The target is the archaeal DNA-directed RNA polymerase subunit Rpo11.

Target sequence: MQIKVIKEANEELEFELAGEDHTFCNILTDRLTVNKDVVFAYRIEHPLISSPVVYIKVKEGIEVPQQQEKIVELDDVLGIGAKRKEQLIASGIKYANDLLKADIEELSKSSGIPEKTLERMIKEAEKLDYGRLTAARYVLMESLKKINQDYIQLKEKFSSLN

Starting minibinder sequence: GFEEFKKKFEKAKKEDDKEKILSLFAELLELYEKSGGRDKEVIDEFSYMFQNLGNDPVSNFLKLQILEILLSNQ

The structures and binding outcomes here are all predictions, with no affinity measurements behind them.

The first step makes three mutations in the starting binder: Q51L, N60S and E68S. Q51 hydrogen-bonds to the backbone of target M1, N60 rests against target I27, and E68 lies along target L144 and K145 while hydrogen-bonding to N148. The combination is predicted to be damaging. S60 still reaches I27, but L51 only grazes target A18, and S68 keeps just L144. The hydrogen bonds from binder Q65 and the L64 backbone to N148 are also lost. Fewer polar links may explain the result, and the starting sequence remains the working design.

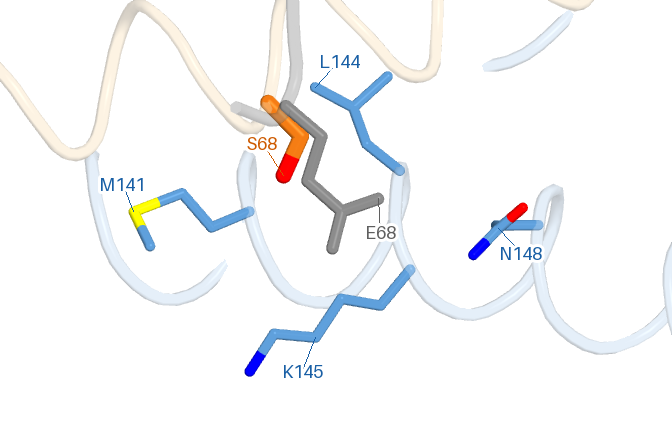
E68S beside target M141, L144, K145 and N148, with the old side chain in gray, the new one in orange and target residues in blue. Only one of the repeated predictions is pictured each time, with dashes for its possible hydrogen bonds; the description keeps to bonds found in a majority of the models.

Step 2 is L22E, in the binder's second helix, where the leucine packs against target L154 and F158. This variant is predicted to bind more tightly. The glutamate gives up those hydrophobic contacts and forms a salt bridge with target K155. Pairing opposite charges seems to be worth more here than the leucine's packing. L22E is carried into the working design.

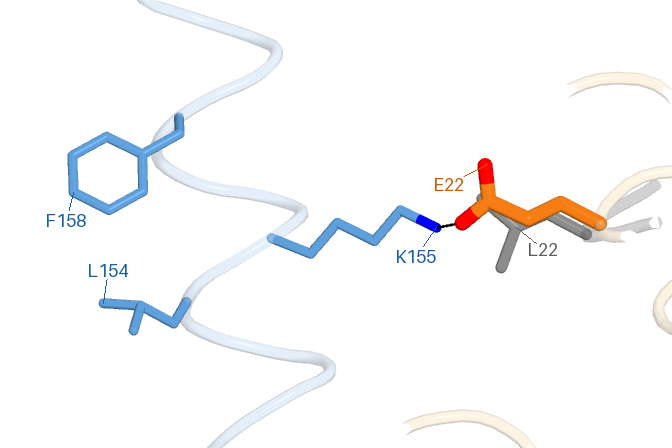
L22E with target L154, K155 and F158.

Step 3, L64A, acts on the binder's fourth helix. L64 fits against target F24 and L28, and its backbone hydrogen-bonds to N148. The mutation is predicted to be strongly deleterious. Alanine touches only target I147, and a new hydrogen bond from binder E22 to target Y151 does not compensate. A methyl group probably cannot fill the hydrophobic space that leucine occupies, so L64 stays.

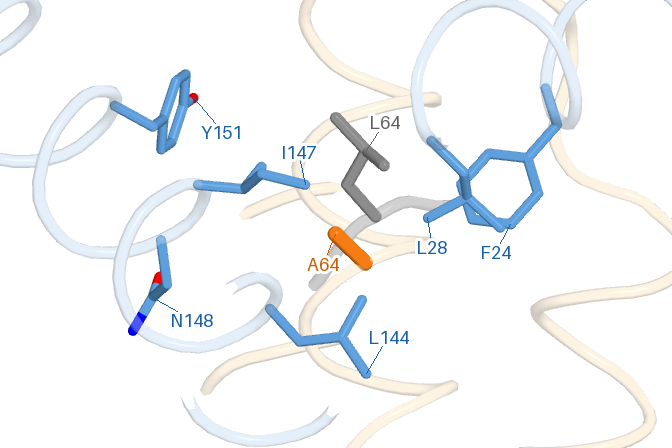
L64A among target F24, L28, L144, I147, N148 and Y151.

Step 4 combines L67N, L71F and Q74S toward the binder's C-terminus. All three original residues touch target I3. L67 also meets target F24, L28 and L144, L71 meets L140 and M141, and Q74 hydrogen-bonds to the I3 backbone. The variant comes out far behind in the prediction and has no reliable bound arrangement, so its contacts cannot be read. Placing a polar amide among hydrophobic side chains is a plausible cost, though L67N is not tested alone.

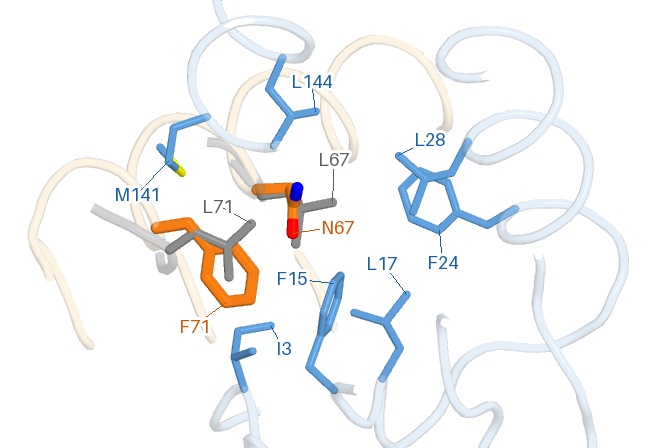
L67N and L71F, overlaid on the earlier design's pose, near target I3, F24, L28, M141 and L144.

In step 5 the mutations are F50Y, N60E and L71Y. Binder F50 lies against target E20 and F24, N60 against I27, and L71 against I3, L140 and M141. Together they are predicted to diminish binding sharply, and the binder's placement becomes uncertain. Each adds a hydroxyl or a charge next to nonpolar target residues, which may be the trouble, but their effects cannot be separated.

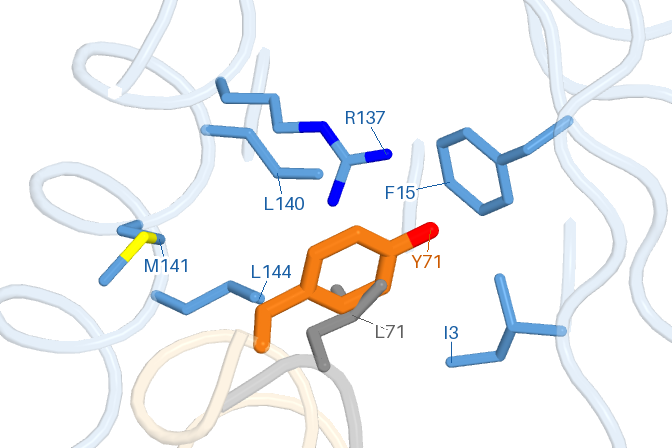
L71Y with target I3, F15, R137, L140, M141 and L144.

Step 6 makes the single mutation L71M at the binder's contact with target I3, L140 and M141. It is predicted to be neutral. Methionine keeps those partners, reaches target F15 and makes a backbone hydrogen bond to R137. A flexible hydrophobic chain of similar size apparently does the same job as leucine, and additional contacts need not mean additional benefit. The working design keeps L71.

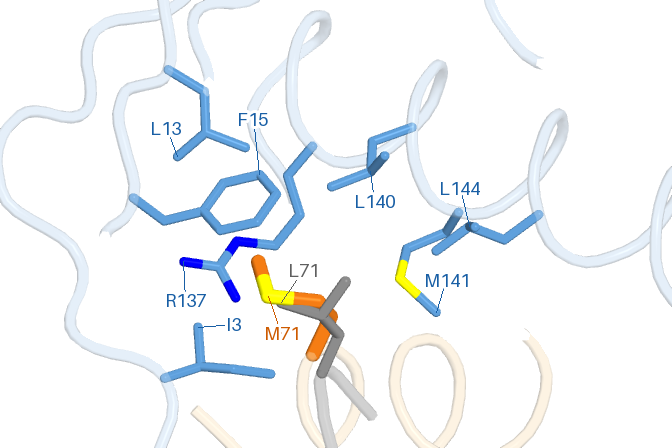
L71M surrounded by target I3, L13, F15, R137, L140, M141 and L144.

Step 7 brings F50Y and Q51E in the binder's third helix together with L70M in the fourth. F50 touches target E20 and F24, Q51 touches M1, and L70 touches I3. Binding is predicted to be much weaker. Y50 hydrogen-bonds to E20 but leaves F24, E51 hydrogen-bonds to the M1 backbone, and M70 spans M1 and I3. Binder N55 also loses target T23. The lost aromatic packing on F24 may matter, but these contacts do not clearly explain so large a setback.

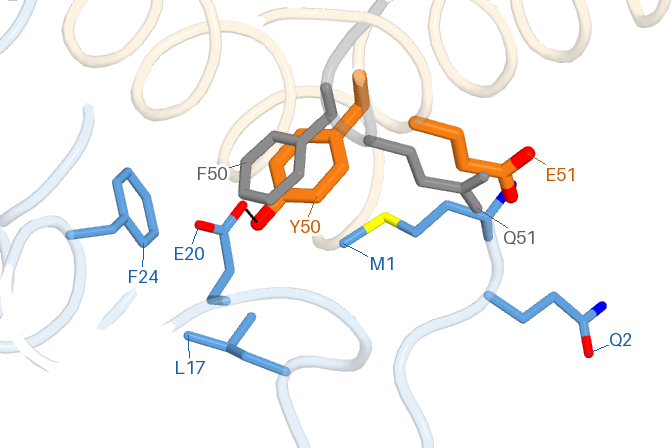
F50Y and Q51E near target M1, Q2, L17, E20 and F24.

Step 8, E68V, replaces the binder glutamate that runs along target L144 and K145 and hydrogen-bonds to N148. The prediction puts this variant behind the working design. Valine still touches L144 and K145, but neither it nor the binder's L64 backbone bonds to N148. Packing alone thus seems insufficient, and the glutamate's negative charge probably suits the neighboring lysine.

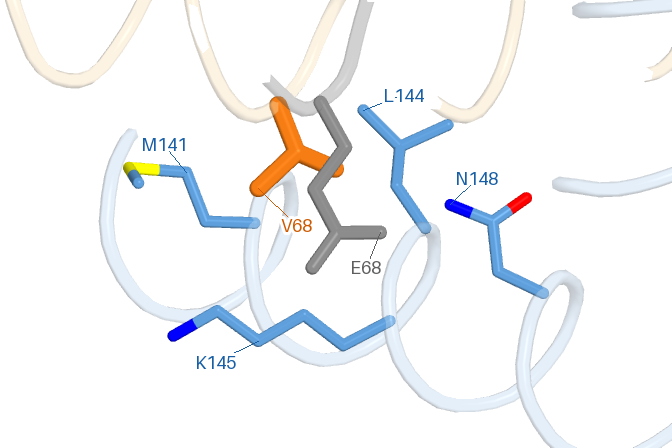
E68V alongside target M141, L144, K145 and N148.

Step 9 makes F61L, L64G and E68D along the binder's fourth helix. F61 contacts target Y151, L64 contacts F24, L28 and N148, and E68 contacts L144, K145 and N148. The set is predicted to be severely damaging, and no dependable complex emerges. Glycine removes the side chain at 64 and tends to destabilize helices. Given the result for L64A, it is a likely contributor, although the other mutations may add to the cost.

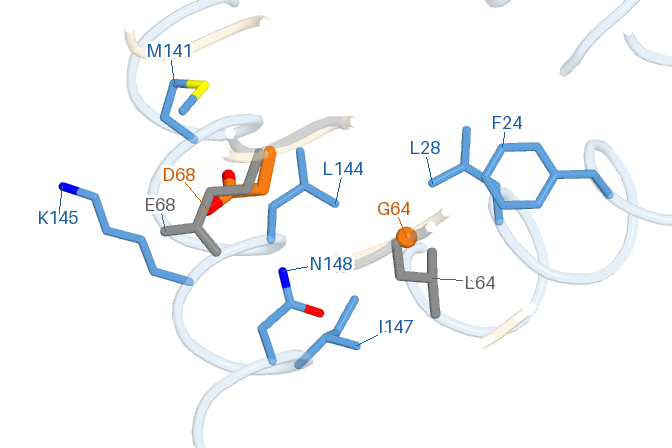
L64G and E68D, superimposed on the earlier design's pose, with target F24, L28, L144, K145 and N148.

Step 10 tries N55D, L67I and E68R. N55, in a binder loop, touches target T23, L67 sits among I3, F24, L28 and L144, and E68 lies by L144, K145 and N148. This variant is predicted to bind more weakly. D55 has no lasting partner, while I67 exchanges L144 for target F15 and L17. R68 extends to target M141, but it loses the N148 hydrogen bond and sets a positive charge beside K145. Those polar changes may outweigh the added packing.

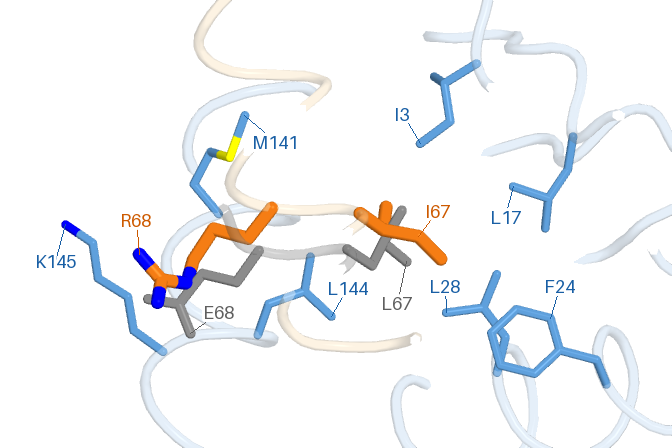
L67I and E68R with target I3, L17, F24, L28, M141, L144 and K145.

Step 11 is E68W alone, again at the binder's contact with target L144, K145 and N148. It is predicted to be deleterious. Tryptophan covers L144, K145 and M141 and hydrogen-bonds to the M141 backbone. However, the N148 bonds from position 68 and the L64 backbone disappear, and binder L71 loses M141. A large ring, like the small valine, appears unable to replace a carboxylate here.

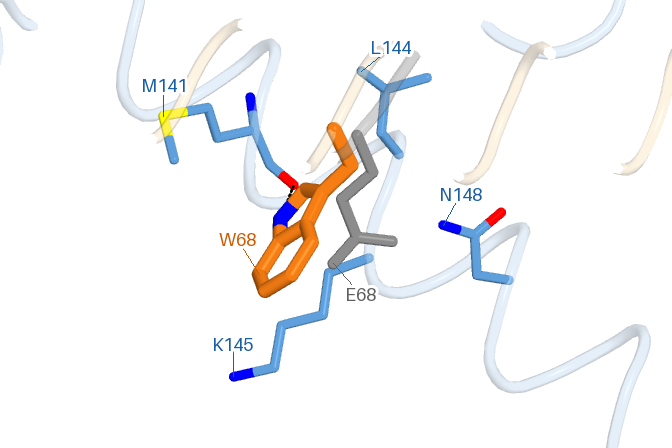
E68W against target M141, L144, K145 and N148.

Step 12 introduces L67N, E68Q and Q74I. Binder L67 packs among target I3, F24, L28 and L144, E68 hydrogen-bonds to N148 beside K145, and Q74 bonds to the I3 backbone. The mutations are predicted to diminish binding greatly, leaving no trustworthy pose to inspect. Both variants containing L67N behave this way, which suggests that the site needs a hydrophobic residue without proving it.

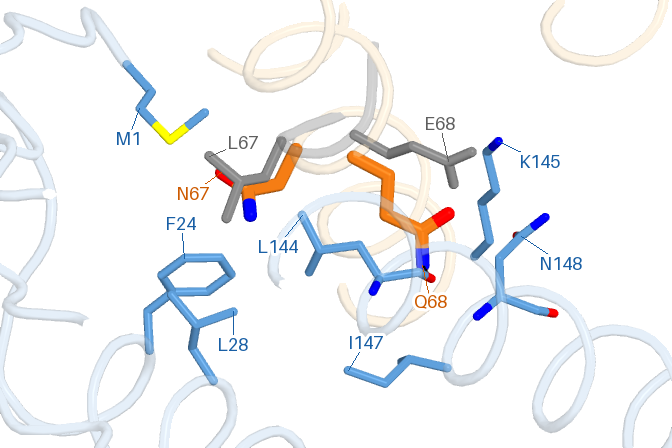
L67N and E68Q near target F24, L28, L144, K145, I147 and N148.

Step 13 groups F61Y, E68D and L71F. Beforehand, binder F61 touches target Y151, E68 touches L144, K145 and N148, and L71 touches I3, L140 and M141. The result falls far behind in the prediction. Y61 keeps Y151 and adds a hydrogen bond to the N148 backbone, while F71 leaves M141 for target L13, F15 and R137. D68 retains only L144. Aspartate may have the charge but lack the reach, and the rigid ring at 71 may fit poorly despite its new neighbors.

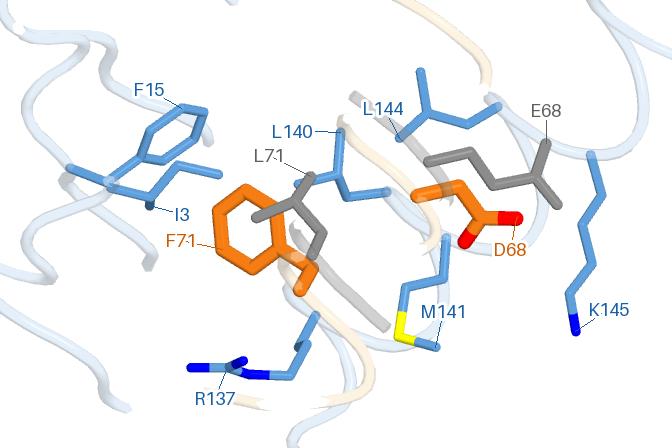
L71F and E68D with target I3, F15, R137, L140, M141, L144 and K145.

Step 14 consists of S35A, N60I and F61S. Binder S35 has no persistent target contact, N60 touches target I27, and F61 touches Y151. The trio is predicted to be advantageous. A35 remains out of contact, I60 packs against both I27 and Y151, and S61 hydrogen-bonds to target N148. Binder P57 now meets target Y151 and L154, and L64 gains I147, although it loses its backbone bond to N148 and both it and L67 leave L28. A hydrophobic residue at 60 and a small polar one at 61 may seat the helix better, but no single mutation can be credited. All three enter the working design.

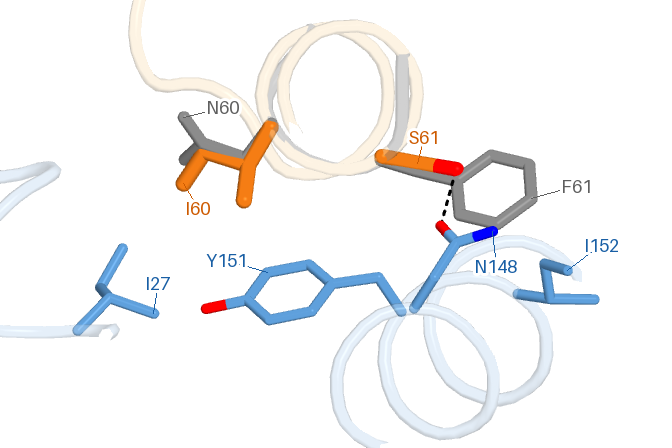
N60I and F61S, with the old binder laid onto the new pose, beside target I27, N148, Y151 and I152.

Step 15 applies I60F to the binder isoleucine that now bridges target I27 and Y151. The mutation is predicted to diminish binding. Phenylalanine keeps I27 but trades Y151 for target F24, while binder L64 loses F24, K63 loses its packing on E20, and P57 loses L154. The larger ring seems to disturb its neighbors' contacts, so I60 is retained.

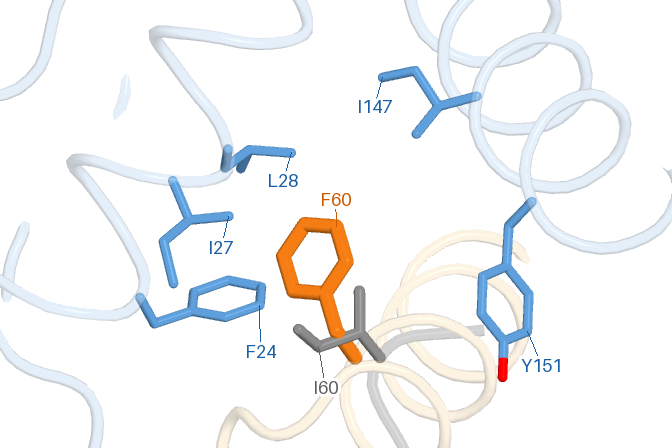
I60F among target F24, I27, L28, I147 and Y151.

Step 16 makes I60E, S61F and L64S. Binder I60 contacts target I27 and Y151, S61 hydrogen-bonds to N148, and L64 packs against F24, I147 and N148. The variant is predicted to bind far more weakly, and its position on the target is unresolved. Turning two hydrophobic contact residues polar is a likely cause, in keeping with the earlier variants that carry glutamate at 60 or a small residue at 64.

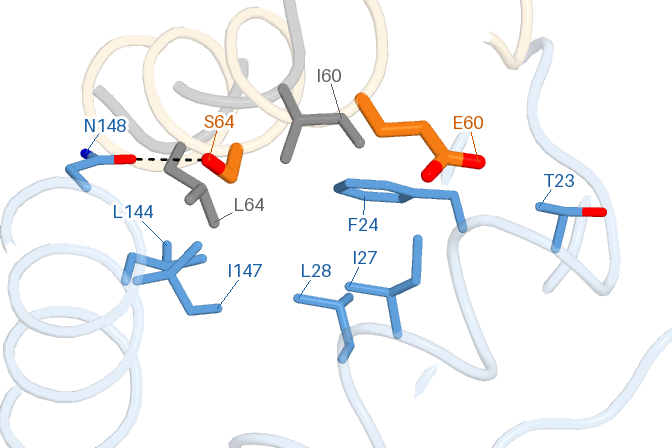
L64S and I60E near target T23, F24, I27, L28, L144, I147 and N148.

Step 17 tests L71Y by itself. In the working design, L71 packs against target I3, L140 and M141, with a backbone hydrogen bond to R137. The mutation is predicted to be highly damaging. Tyrosine keeps those packing partners and adds target F15 and R137, but the binder shifts. Farther along its helix, P57 loses target Y151 and L154, and I60 loses Y151. The site probably cannot take the ring without moving the helix, whereas it accommodates flexible methionine.

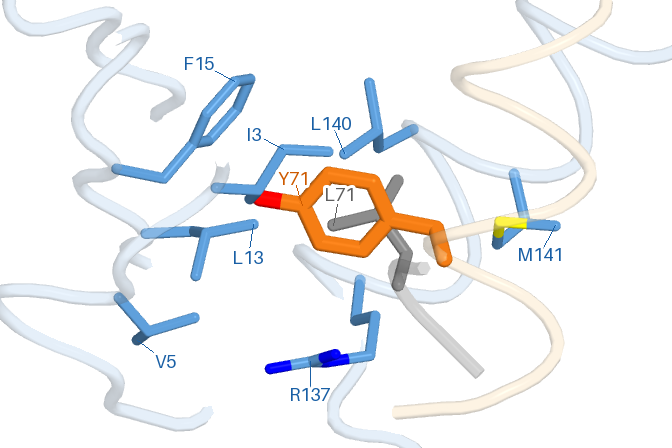
L71Y with target I3, V5, L13, F15, R137, L140 and M141.

Step 18, P57K, changes the proline at the start of the binder's fourth helix, which rests against target Y151 and L154. This variant comes out far behind in the prediction. Lysine finds no stable partner, the binder's E22 salt bridge to target K155 breaks, and N55 loses target T23. Proline probably supplies both a compact nonpolar contact and a rigid start to the helix, and lysine offers neither.

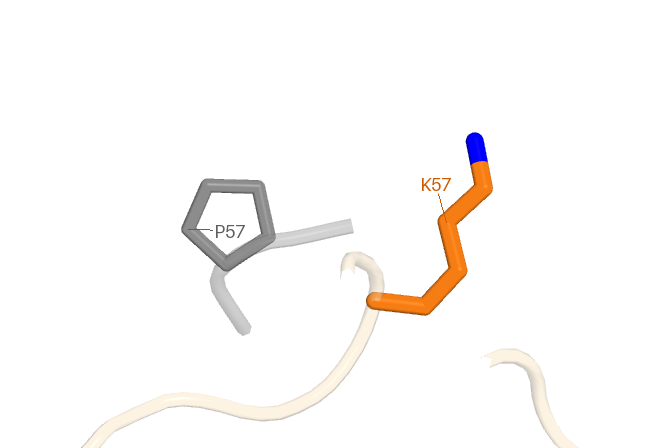
P57K, with the old binder laid onto the new pose and no target residue near enough to be drawn.

Step 19 combines E22F, K40Q and L71I. Binder E22 pairs with target K155, K40 only brushes M1, and L71 contacts I3, L140, M141 and R137. The combination is predicted to be deleterious. F22 packs on target L154 and F158 much as the original leucine does, Q40 has no steady contact, and I71 exchanges I3 for F15 and loses the R137 bond. The binder shifts, taking P57 and I60 away from target Y151. Losing the salt bridge is a plausible cost, given step 2, but the shift may contribute too.

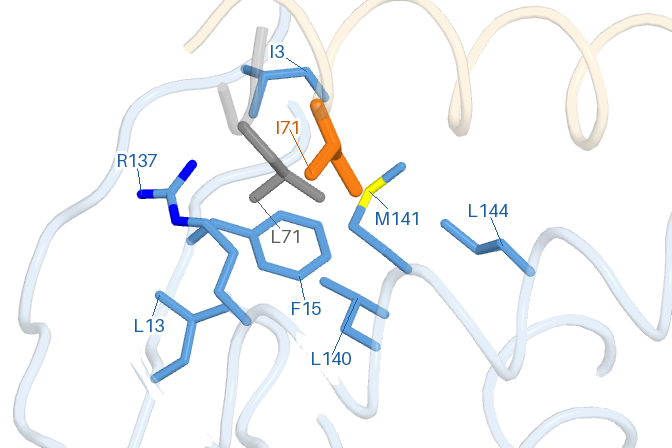
L71I with target I3, L13, F15, R137, L140, M141 and L144.

The best design overall is the one from step 14, carrying L22E, S35A, N60I and F61S. It is predicted to bind much more tightly than the starting design, and its interface is modelled with confidence.

Final sequence: GFEEFKKKFEKAKKEDDKEKIESLFAELLELYEKAGGRDKEVIDEFSYMFQNLGNDPVSISLKLQILEILLSNQ

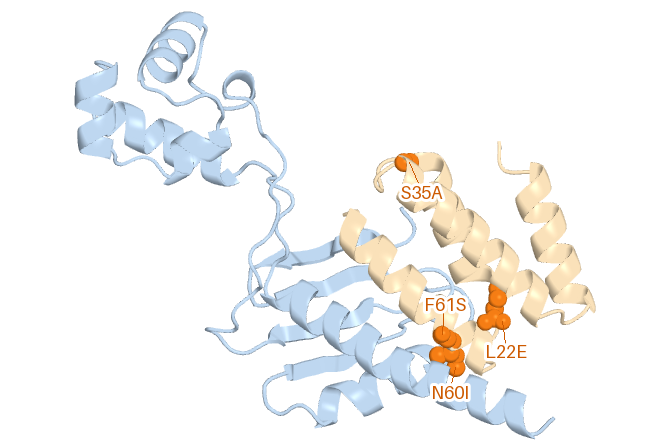
The whole final complex, with the target in pale blue, the binder in pale orange and the side chains that differ from the start as orange spheres.

For this target, the predictions favor a binder helix with a row of medium-sized aliphatic side chains. In the final design, binder I60 meets target I27 and Y151, L64 meets F24 and I147, L67 meets L17, F24 and L144, and L71 meets I3, L140 and M141. Methionine is tolerated at 71. Binder P57 extends this row to target Y151 and L154, and F50 adds packing on L17, E20 and F24. Single mutations support the choices at 57, 60, 64 and 71, while the evidence for 50 and 67 comes only from combinations.

Around that row, the predictions favor well-matched polar partners. Binder E22 forms a salt bridge with target K155, and E68, for which no tested variant offers an improvement, forms one with K145. Binder K63 pairs with target E20, though it is never varied, and S61 hydrogen-bonds to target N148 as part of a beneficial set.

The predictions disfavor shrinking L64, replacing P57 with lysine, and placing aromatic rings at 60 or 71. Combinations that turn the aliphatic row polar also fare poorly. Added contacts are an unreliable guide on this surface, since a larger side chain can gain neighbors while costing the binder contacts elsewhere along its helix.